# Side-chain substitutions in a nanobody modelled against a transposase InsH N-terminal domain-containing protein

The binder covered a largely helical surface, rich in leucine, isoleucine and aromatic side chains, on a transposase InsH N-terminal domain-containing protein from Bacillota. All structures and binding changes described here were computed predictions, not measurements.

Target sequence: MYVKKDREAQRQMKIICIEELVPHDHLLRLIDQSIHFDFIYDEVKGLYSELEWGKPGIDPVSLFKIVFIQHLYGIRSMRQTIKDIEVNMAYRWFIGYDLGESILTTYV

Starting nanobody (VHH): QVQLQESGGGLVQAGSSLRLACAATGSTFSSLYIGWYRQAPGKQRGMVAIILPAGPTGYADSVKGRFTISRDNAKNTVYLQMNSLKPEDTATYYCHALYIDRSPGSVSLPGYWGQGTQVTVSS

Structure prediction before any mutation:
């Protein structure tokens, strides 16, 4: 006996917390717990003081984590890595992007 | 600098076991993120297993319960124990090491690949 999936439910708006969608034993959660990525802010602090005033910068931790995902999963290019992140909620969670937040406009 | 040398590949029958070894040279072995990746002809390279410096491991779904990654810091070597091998596991297996370089004023993520070792599983 099986239950037919109701595809109409997929068209309804829902309030969902991305934090609750990623299993606690997921590899990316284990990595996030073992690496404190905040050291990256200290390492790039001098570079920001040399930048033009008023220009918004991309979060350097998110940039590092995108490159980390590419290496970790053996993805062949940065473009493909960004495409994979756009549709993978665990990857989005790891780099700090919300479910609907655009990644393409940040890196294209 | 890190150099990686894989060994332990071969031709085996389905249901058999093999153990791959990845020997690393360099002064940073205990800080490396080391993993096994595989590539079958006509396919893209994919992650098989990874071991973090602190010890946690991760596996591709297709190998969970059959493959085990381990690290021996005294021998600067990472192992992949492959049990219950299937024809689908046929591929070139590559060792890969990733290092978080925290040099003053710069952060980088250098990676190092071995030359690969062939695993062929016949039915």
């Amino acid at each position: 006996m099986y239950v037919k999936k109701d595809r109409e439910a997929q068209r309804q708006m829902k309030i969902i917390c991305i934090e609750e969608l990623v299993p606690h034993d997921h590899l990316l959660r284990l990595i996030d717990q073992s690496i404190h990525f905040d050291f990256i802010y200290d390492e790039v602090k001098g570079l920001y003081s040399e930048l033009e005033w008023g220009k918004p910068g991309i979060d350097p931790v998110s940039l590092f984590k995108i490159v980390f995902i590419q290496h970790l999963y053996g993805i062949r290019s940065m473009r493909q890595t960004i495409k994979d992140i756009e549709v993978n909620m665990a990857y989005r969670w790891f780099i700090g992007y919300d479910l609907g937040e655009s990644i393409l406009t940040t890196y294209v | 600098q890190v150099q990686l040398q894989e060994s332990g590949g071969g031709l085996v029958q389905a249901g058999s076991s093999l153990r791959l070894a990845c020997a690393a040279t360099g002064s940073t072995f205990s800080s490396l993120y080391i993993g096994w990746y595989r590539q079958a002809p006509g396919k893209q390279r994919g992650m098989v297993a990874i071991i973090l410096p602190a010890g946690p491991t991760g596996y591709a779904d297709s190998v969970k319960g059959r493959f085990t990654i381990s690290r021996d810091n005294a021998k600067n070597t990472v192992y992949l124990q492959m049990n219950s091998l299937k024809p689908e596991d046929t591929a070139t297996y590559y060792c890969h090491a990733l290092y978080i370089d925290r040099s003053p004023g710069s952060v980088s993520l250098p990676g190092y690949w071995g030359q690969g070792t062939q695993v062929t599983v016949s039915s």

Residues are numbered sequentially along each chain, without an antibody numbering scheme. In the starting model, the binder's CDR3 lay against target F39, E43, F64, V67, F68 and H71, and its CDR2 met target L27, I31 and L72. Binder Y33 in CDR1 touched target I35 and F68, while framework Y37 hydrogen-bonded to the backbone of target H71 and L72. Each variant was made from the running best, initially this design.

## 1. P56->T

For the P56->T variant, binding was expected to be on par with the starting design's. In CDR2, proline only grazed target L30, whereas threonine settled against it. The closer contact brought no clear benefit, and proline was kept.

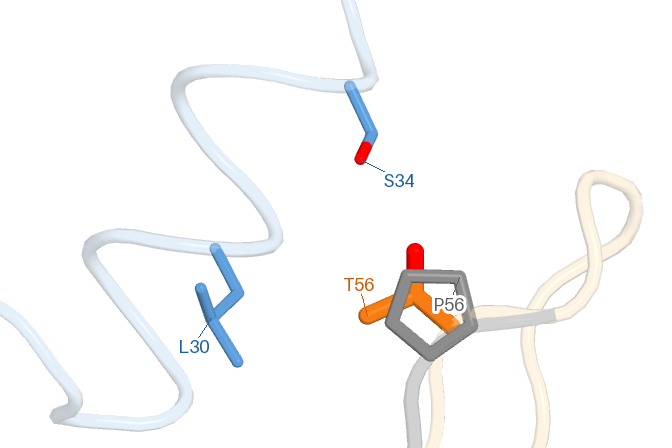
P56->T near target L30 and S34, with the old side chain gray, the new one orange and target residues blue. Here and below, any dashes link polar atoms that lie close in one sampled model; the discussion ignores those that don't recur across predictions.

## 2. L52->R

The predicted effect of L52->R was a sharp reduction in binding. This CDR2 leucine had rested against target I31, and the arginine variant could not be placed reliably. A long, charged side chain probably suited this nonpolar patch poorly. Leucine stayed.

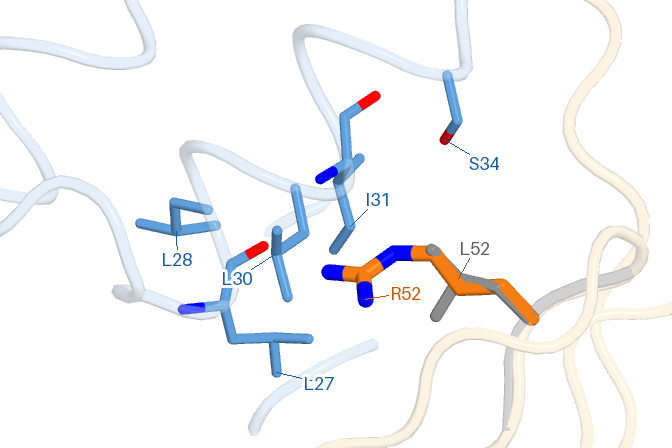
L52->R laid onto the earlier design's pose, near target L27, L28, L30, I31 and S34.

## 3. S103->Y

When S103->Y was applied, predicted binding weakened. The CDR3 serine made only marginal contact with target E43, and tyrosine left the binder's position uncertain. The contacts offered no clear cause, and serine was retained.

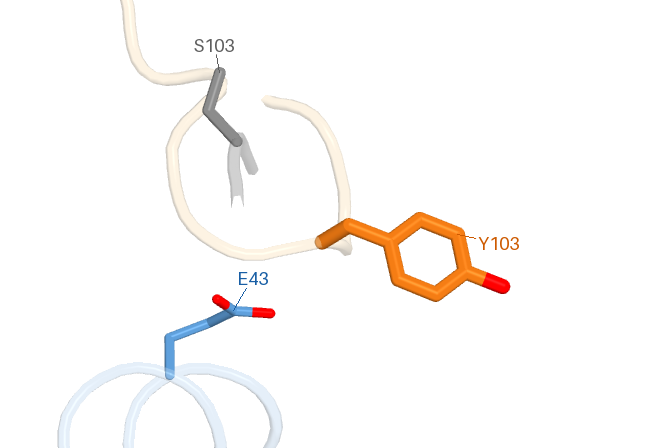
S103->Y laid onto the earlier design's pose, near target E43.

## 4. G58->H

The G58->H mutant showed enhanced binding in the model and became the running best. Glycine in CDR2 had scarcely reached target L27, but the histidine ring lay against it, plausibly covering exposed nonpolar surface. Elsewhere, binder Y33 gained contact with target I31 and binder H96 formed a hydrogen bond to target H71, while binder M47 lost contact with target Y73.

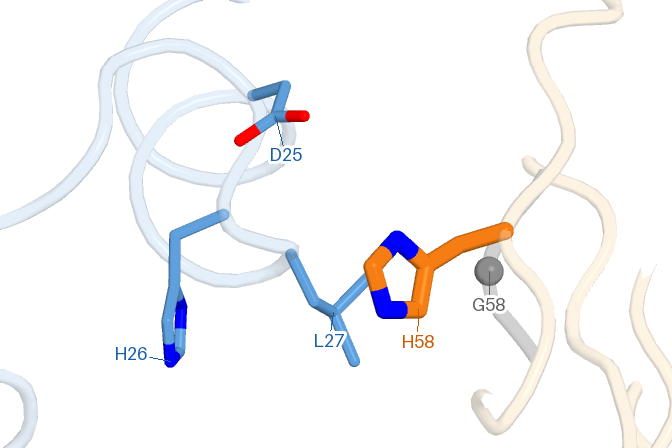
G58->H beside target D25, H26 and L27.

## 5. S103->D

The S103->D mutant was predicted to bind far less avidly than the running best and was dropped. Serine's light contact with target E43 gave way to a model with no dependable binding position. Repulsion between the two acids was possible, but tyrosine had also fared poorly, so the CDR3 loop may simply favor a small, neutral residue here.

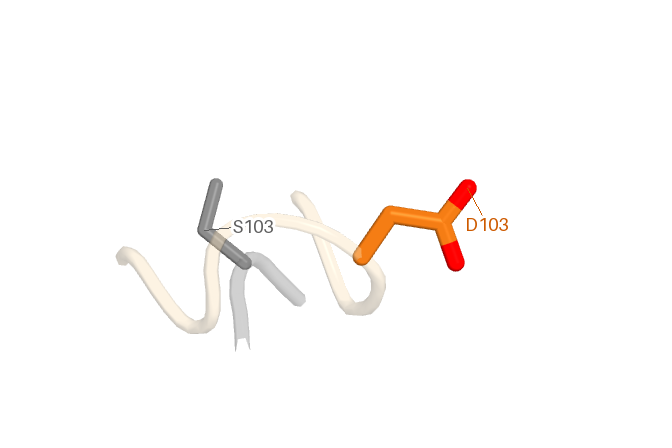
S103->D laid onto the earlier design's pose, with no target residue close enough to draw.

## 6. H58->I

The binder bearing H58->I was expected to hold the target much more weakly than the running best. Histidine had covered target L27, whereas the isoleucine variant found no convincing placement. Although isoleucine might seem a natural partner for leucine, its branched shape may have fitted worse than a flat ring. Histidine remained.

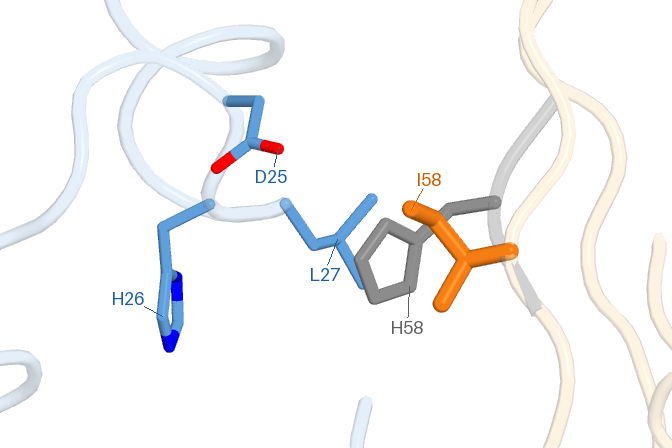
H58->I beside target D25, H26 and L27.

## 7. L109->A

For the L109->A variant, expected binding fell far below the running best's. This CDR3 leucine contacted target F64, V67, F68 and H71, and its backbone hydrogen-bonded to H71. Alanine kept only the F64 contact, probably leaving a hydrophobic hollow unfilled.

Binder Y33 also lost target I31 and F68 while gaining a hydrogen bond to target S34, and binder Y37 lost its bond to the target H71 backbone. The substitution was discarded.

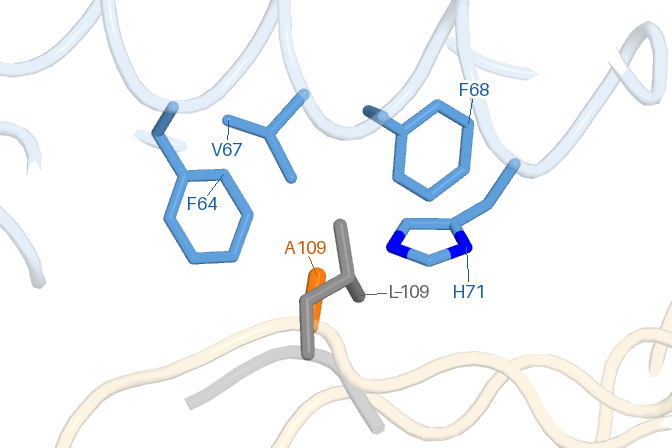
L109->A among target F64, V67, F68 and H71.

## 8. H58->F

The modelled effect of H58->F was to reduce binding, so histidine was kept. Phenylalanine still lay against target L27, but binder Y37 lost contact with target Y73, and the hydrogen bond from binder H96 to target H71 disappeared. Together with the isoleucine result, this suggested that a ring helped at position 58 and that histidine's smaller size or polarity also mattered.

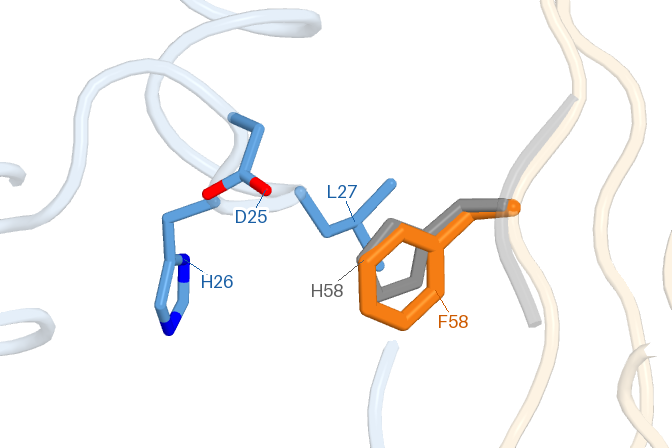
H58->F beside target D25, H26 and L27.

## 9. S106->P

With S106->P applied, predicted binding weakened greatly. The serine only brushed target E43, yet the proline variant had no reliable docking position. Proline restricts the backbone and removes an amide hydrogen, so it may have distorted the CDR3 stretch carrying binder V107 and L109. It was not adopted.

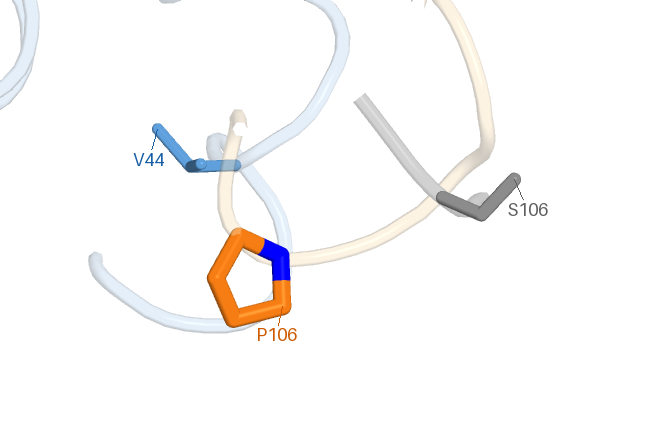
S106->P laid onto the earlier design's pose, near target V44.

## 10. S108->F

In the S108->F mutant, computed binding was greatly diminished. Serine sat between binder V107 and L109 in CDR3, just within reach of target F64. Phenylalanine yielded no trustworthy complex in which to assess new contacts. Its bulk may have disturbed the loop, and serine stayed.

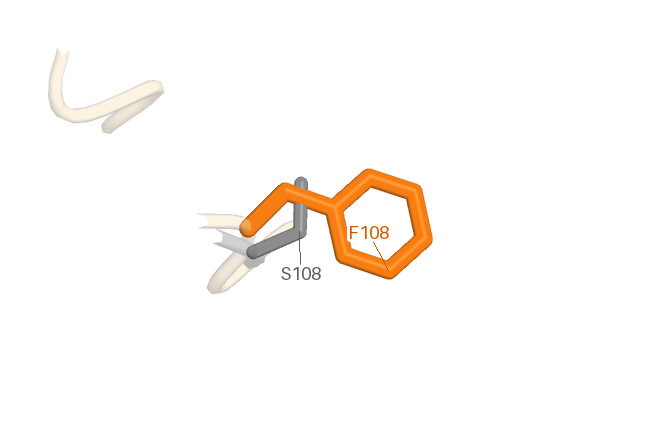
S108->F, with no target residue close enough to draw.

## 11. L109->D

The L109->D mutant was predicted to bind much less avidly than the running best. Leucine had nestled among target F64, V67, F68 and H71, whereas the aspartate variant could not be positioned with confidence. Burying a carboxylate in such nonpolar surroundings is costly and, like alanine, aspartate probably failed to supply the hydrophobic bulk needed. Leucine was retained.

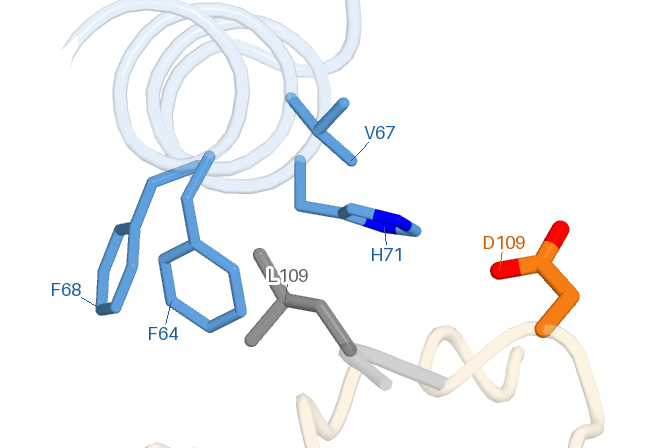
L109->D laid onto the earlier design's pose, among target F64, V67, F68 and H71.

## 12. S31->L

The binder bearing S31->L was expected to hold the target better and became the running best. Neither serine nor leucine at this CDR1 position made a persistent target contact, but the neighbors rearranged. Binder L32 gained contacts with target I35 and F68, while binder Y33 lost target I31 and I35. Binder Y33 also gained a hydrogen bond to the target H71 backbone as binder Y37 lost one. The benefit was probably indirect, through a reseating of CDR1.

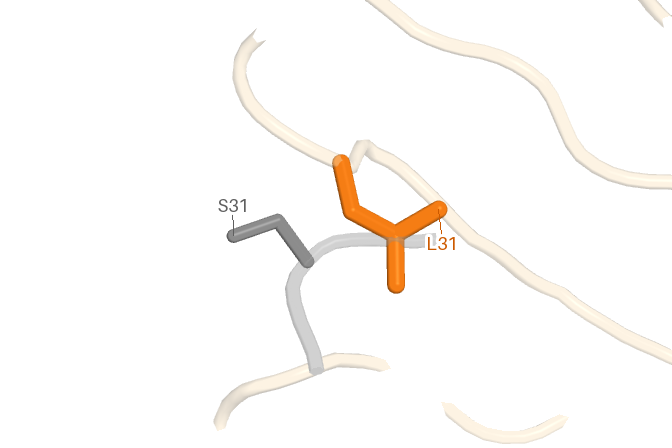
S31->L, with no target residue close enough to draw.

## 13. P53->G

For the P53->G variant, binding was expected to be stronger than the running best's, and the substitution was carried forward. Neither residue at this CDR2 position touched the target consistently, so the contacts did not explain the gain. Glycine may have let the loop relax next to binder L52.

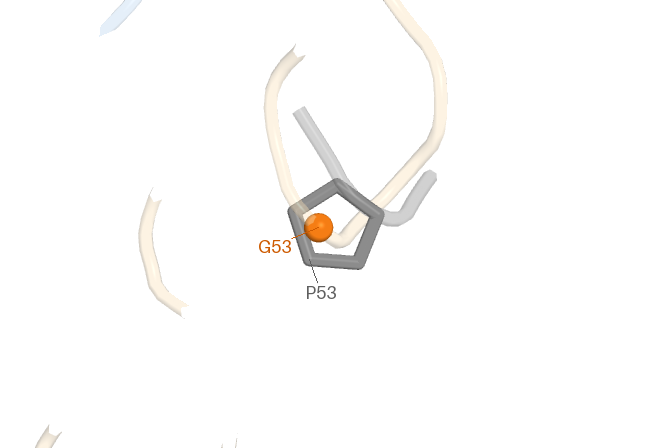
P53->G, with no target residue close enough to draw.

## 14. R102->I

In the model, R102->I left binding essentially as it was. The CDR3 arginine lay against target F39 and formed a salt bridge with target E43. Isoleucine touched both residues but could not pair charges, suggesting that the bridge contributed little or that nonpolar contact compensated for it. Arginine was kept.

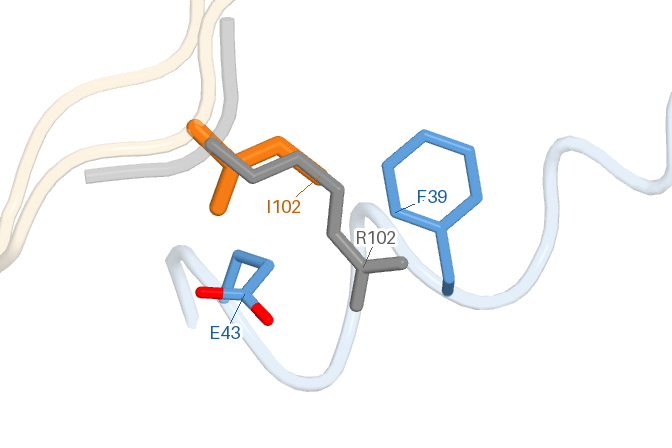
R102->I beside target F39 and E43.

## 15. L109->W

When L109->W was applied, predicted binding weakened, though less than with alanine or aspartate. Leucine in the running best contacted target F64, V67 and F68. Tryptophan kept the first two but lost F68, and binder V107 lost target F64. The indole supplied hydrophobic surface but was probably too large to seat as well. Leucine stayed.

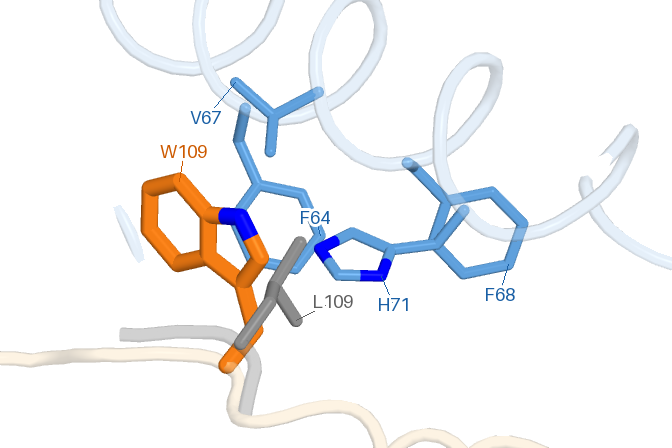
L109->W among target F64, V67, F68 and H71.

## 16. Y33->R

The Y33->R mutant showed severely diminished binding in the model and was set aside. This CDR1 tyrosine lay against target F68 and L72 and hydrogen-bonded to the backbone of target H71 and L72. With arginine, no credible placement emerged. Arginine can donate hydrogen bonds, but it likely could not replace the aromatic ring and brought charge into a nonpolar site.

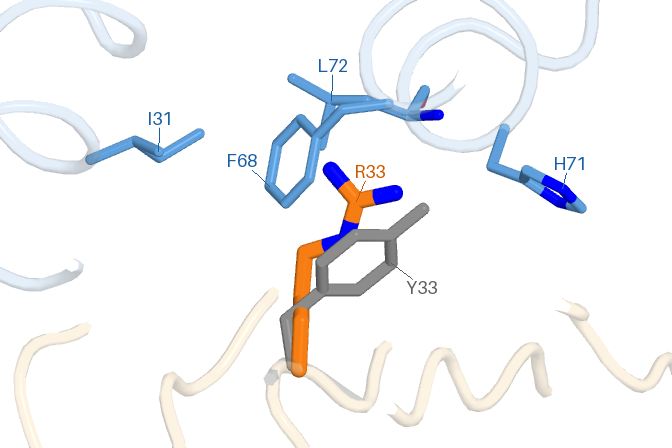
Y33->R laid onto the earlier design's pose, near target I31, F68, H71 and L72.

## Final design

The best design overall carried G58->H, S31->L and P53->G. It was predicted to bind far better than the starting nanobody, although confidence in its modelled interface was only moderate.

Final sequence: QVQLQESGGGLVQAGSSLRLACAATGSTFSLLYIGWYRQAPGKQRGMVAIILGAGPTHYADSVKGRFTISRDNAKNTVYLQMNSLKPEDTATYYCHALYIDRSPGSVSLPGYWGQGTQVTVSS

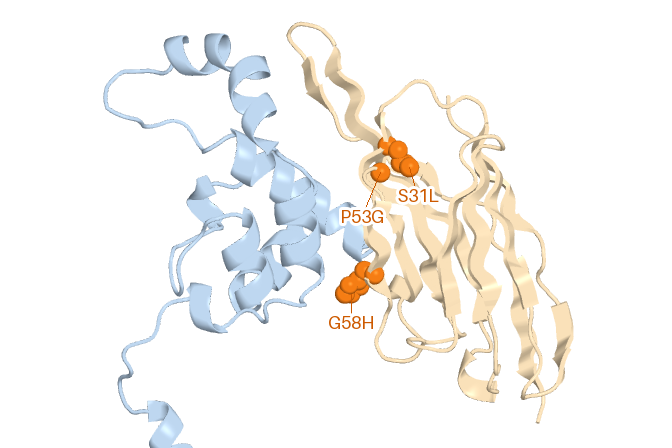
The final complex, with the target pale blue, the binder pale orange and side chains that differ from the start shown as orange spheres.

## What the predictions favor

The predictions favored well-fitted hydrophobic contact, supported by hydrogen bonds to the backbone of target H71 and L72. Binder L109 against target F64, V67 and F68 was best as a medium-sized aliphatic residue, with smaller, charged and bulkier replacements all worse. Binder Y33 supplied both a ring for target F68 and L72 and hydrogen bonding to that backbone. In CDR2, leucine was favored at position 52 against target L30 and I31, and histidine at position 58 against target L27. Binder L32, Y37, I50, H96, L98, I100 and V107 also contributed contacts but were not varied.

Away from direct contact, the models preferred leucine at binder position 31 and glycine at 53, while threonine at 56 and isoleucine at 102 were tolerated. They argued against introducing charge at binder positions 33, 52 and 109, and against replacing the CDR3 serines at 103, 106 and 108 with the bulky, acidic or rigid residues tried, however little those serines touched the target.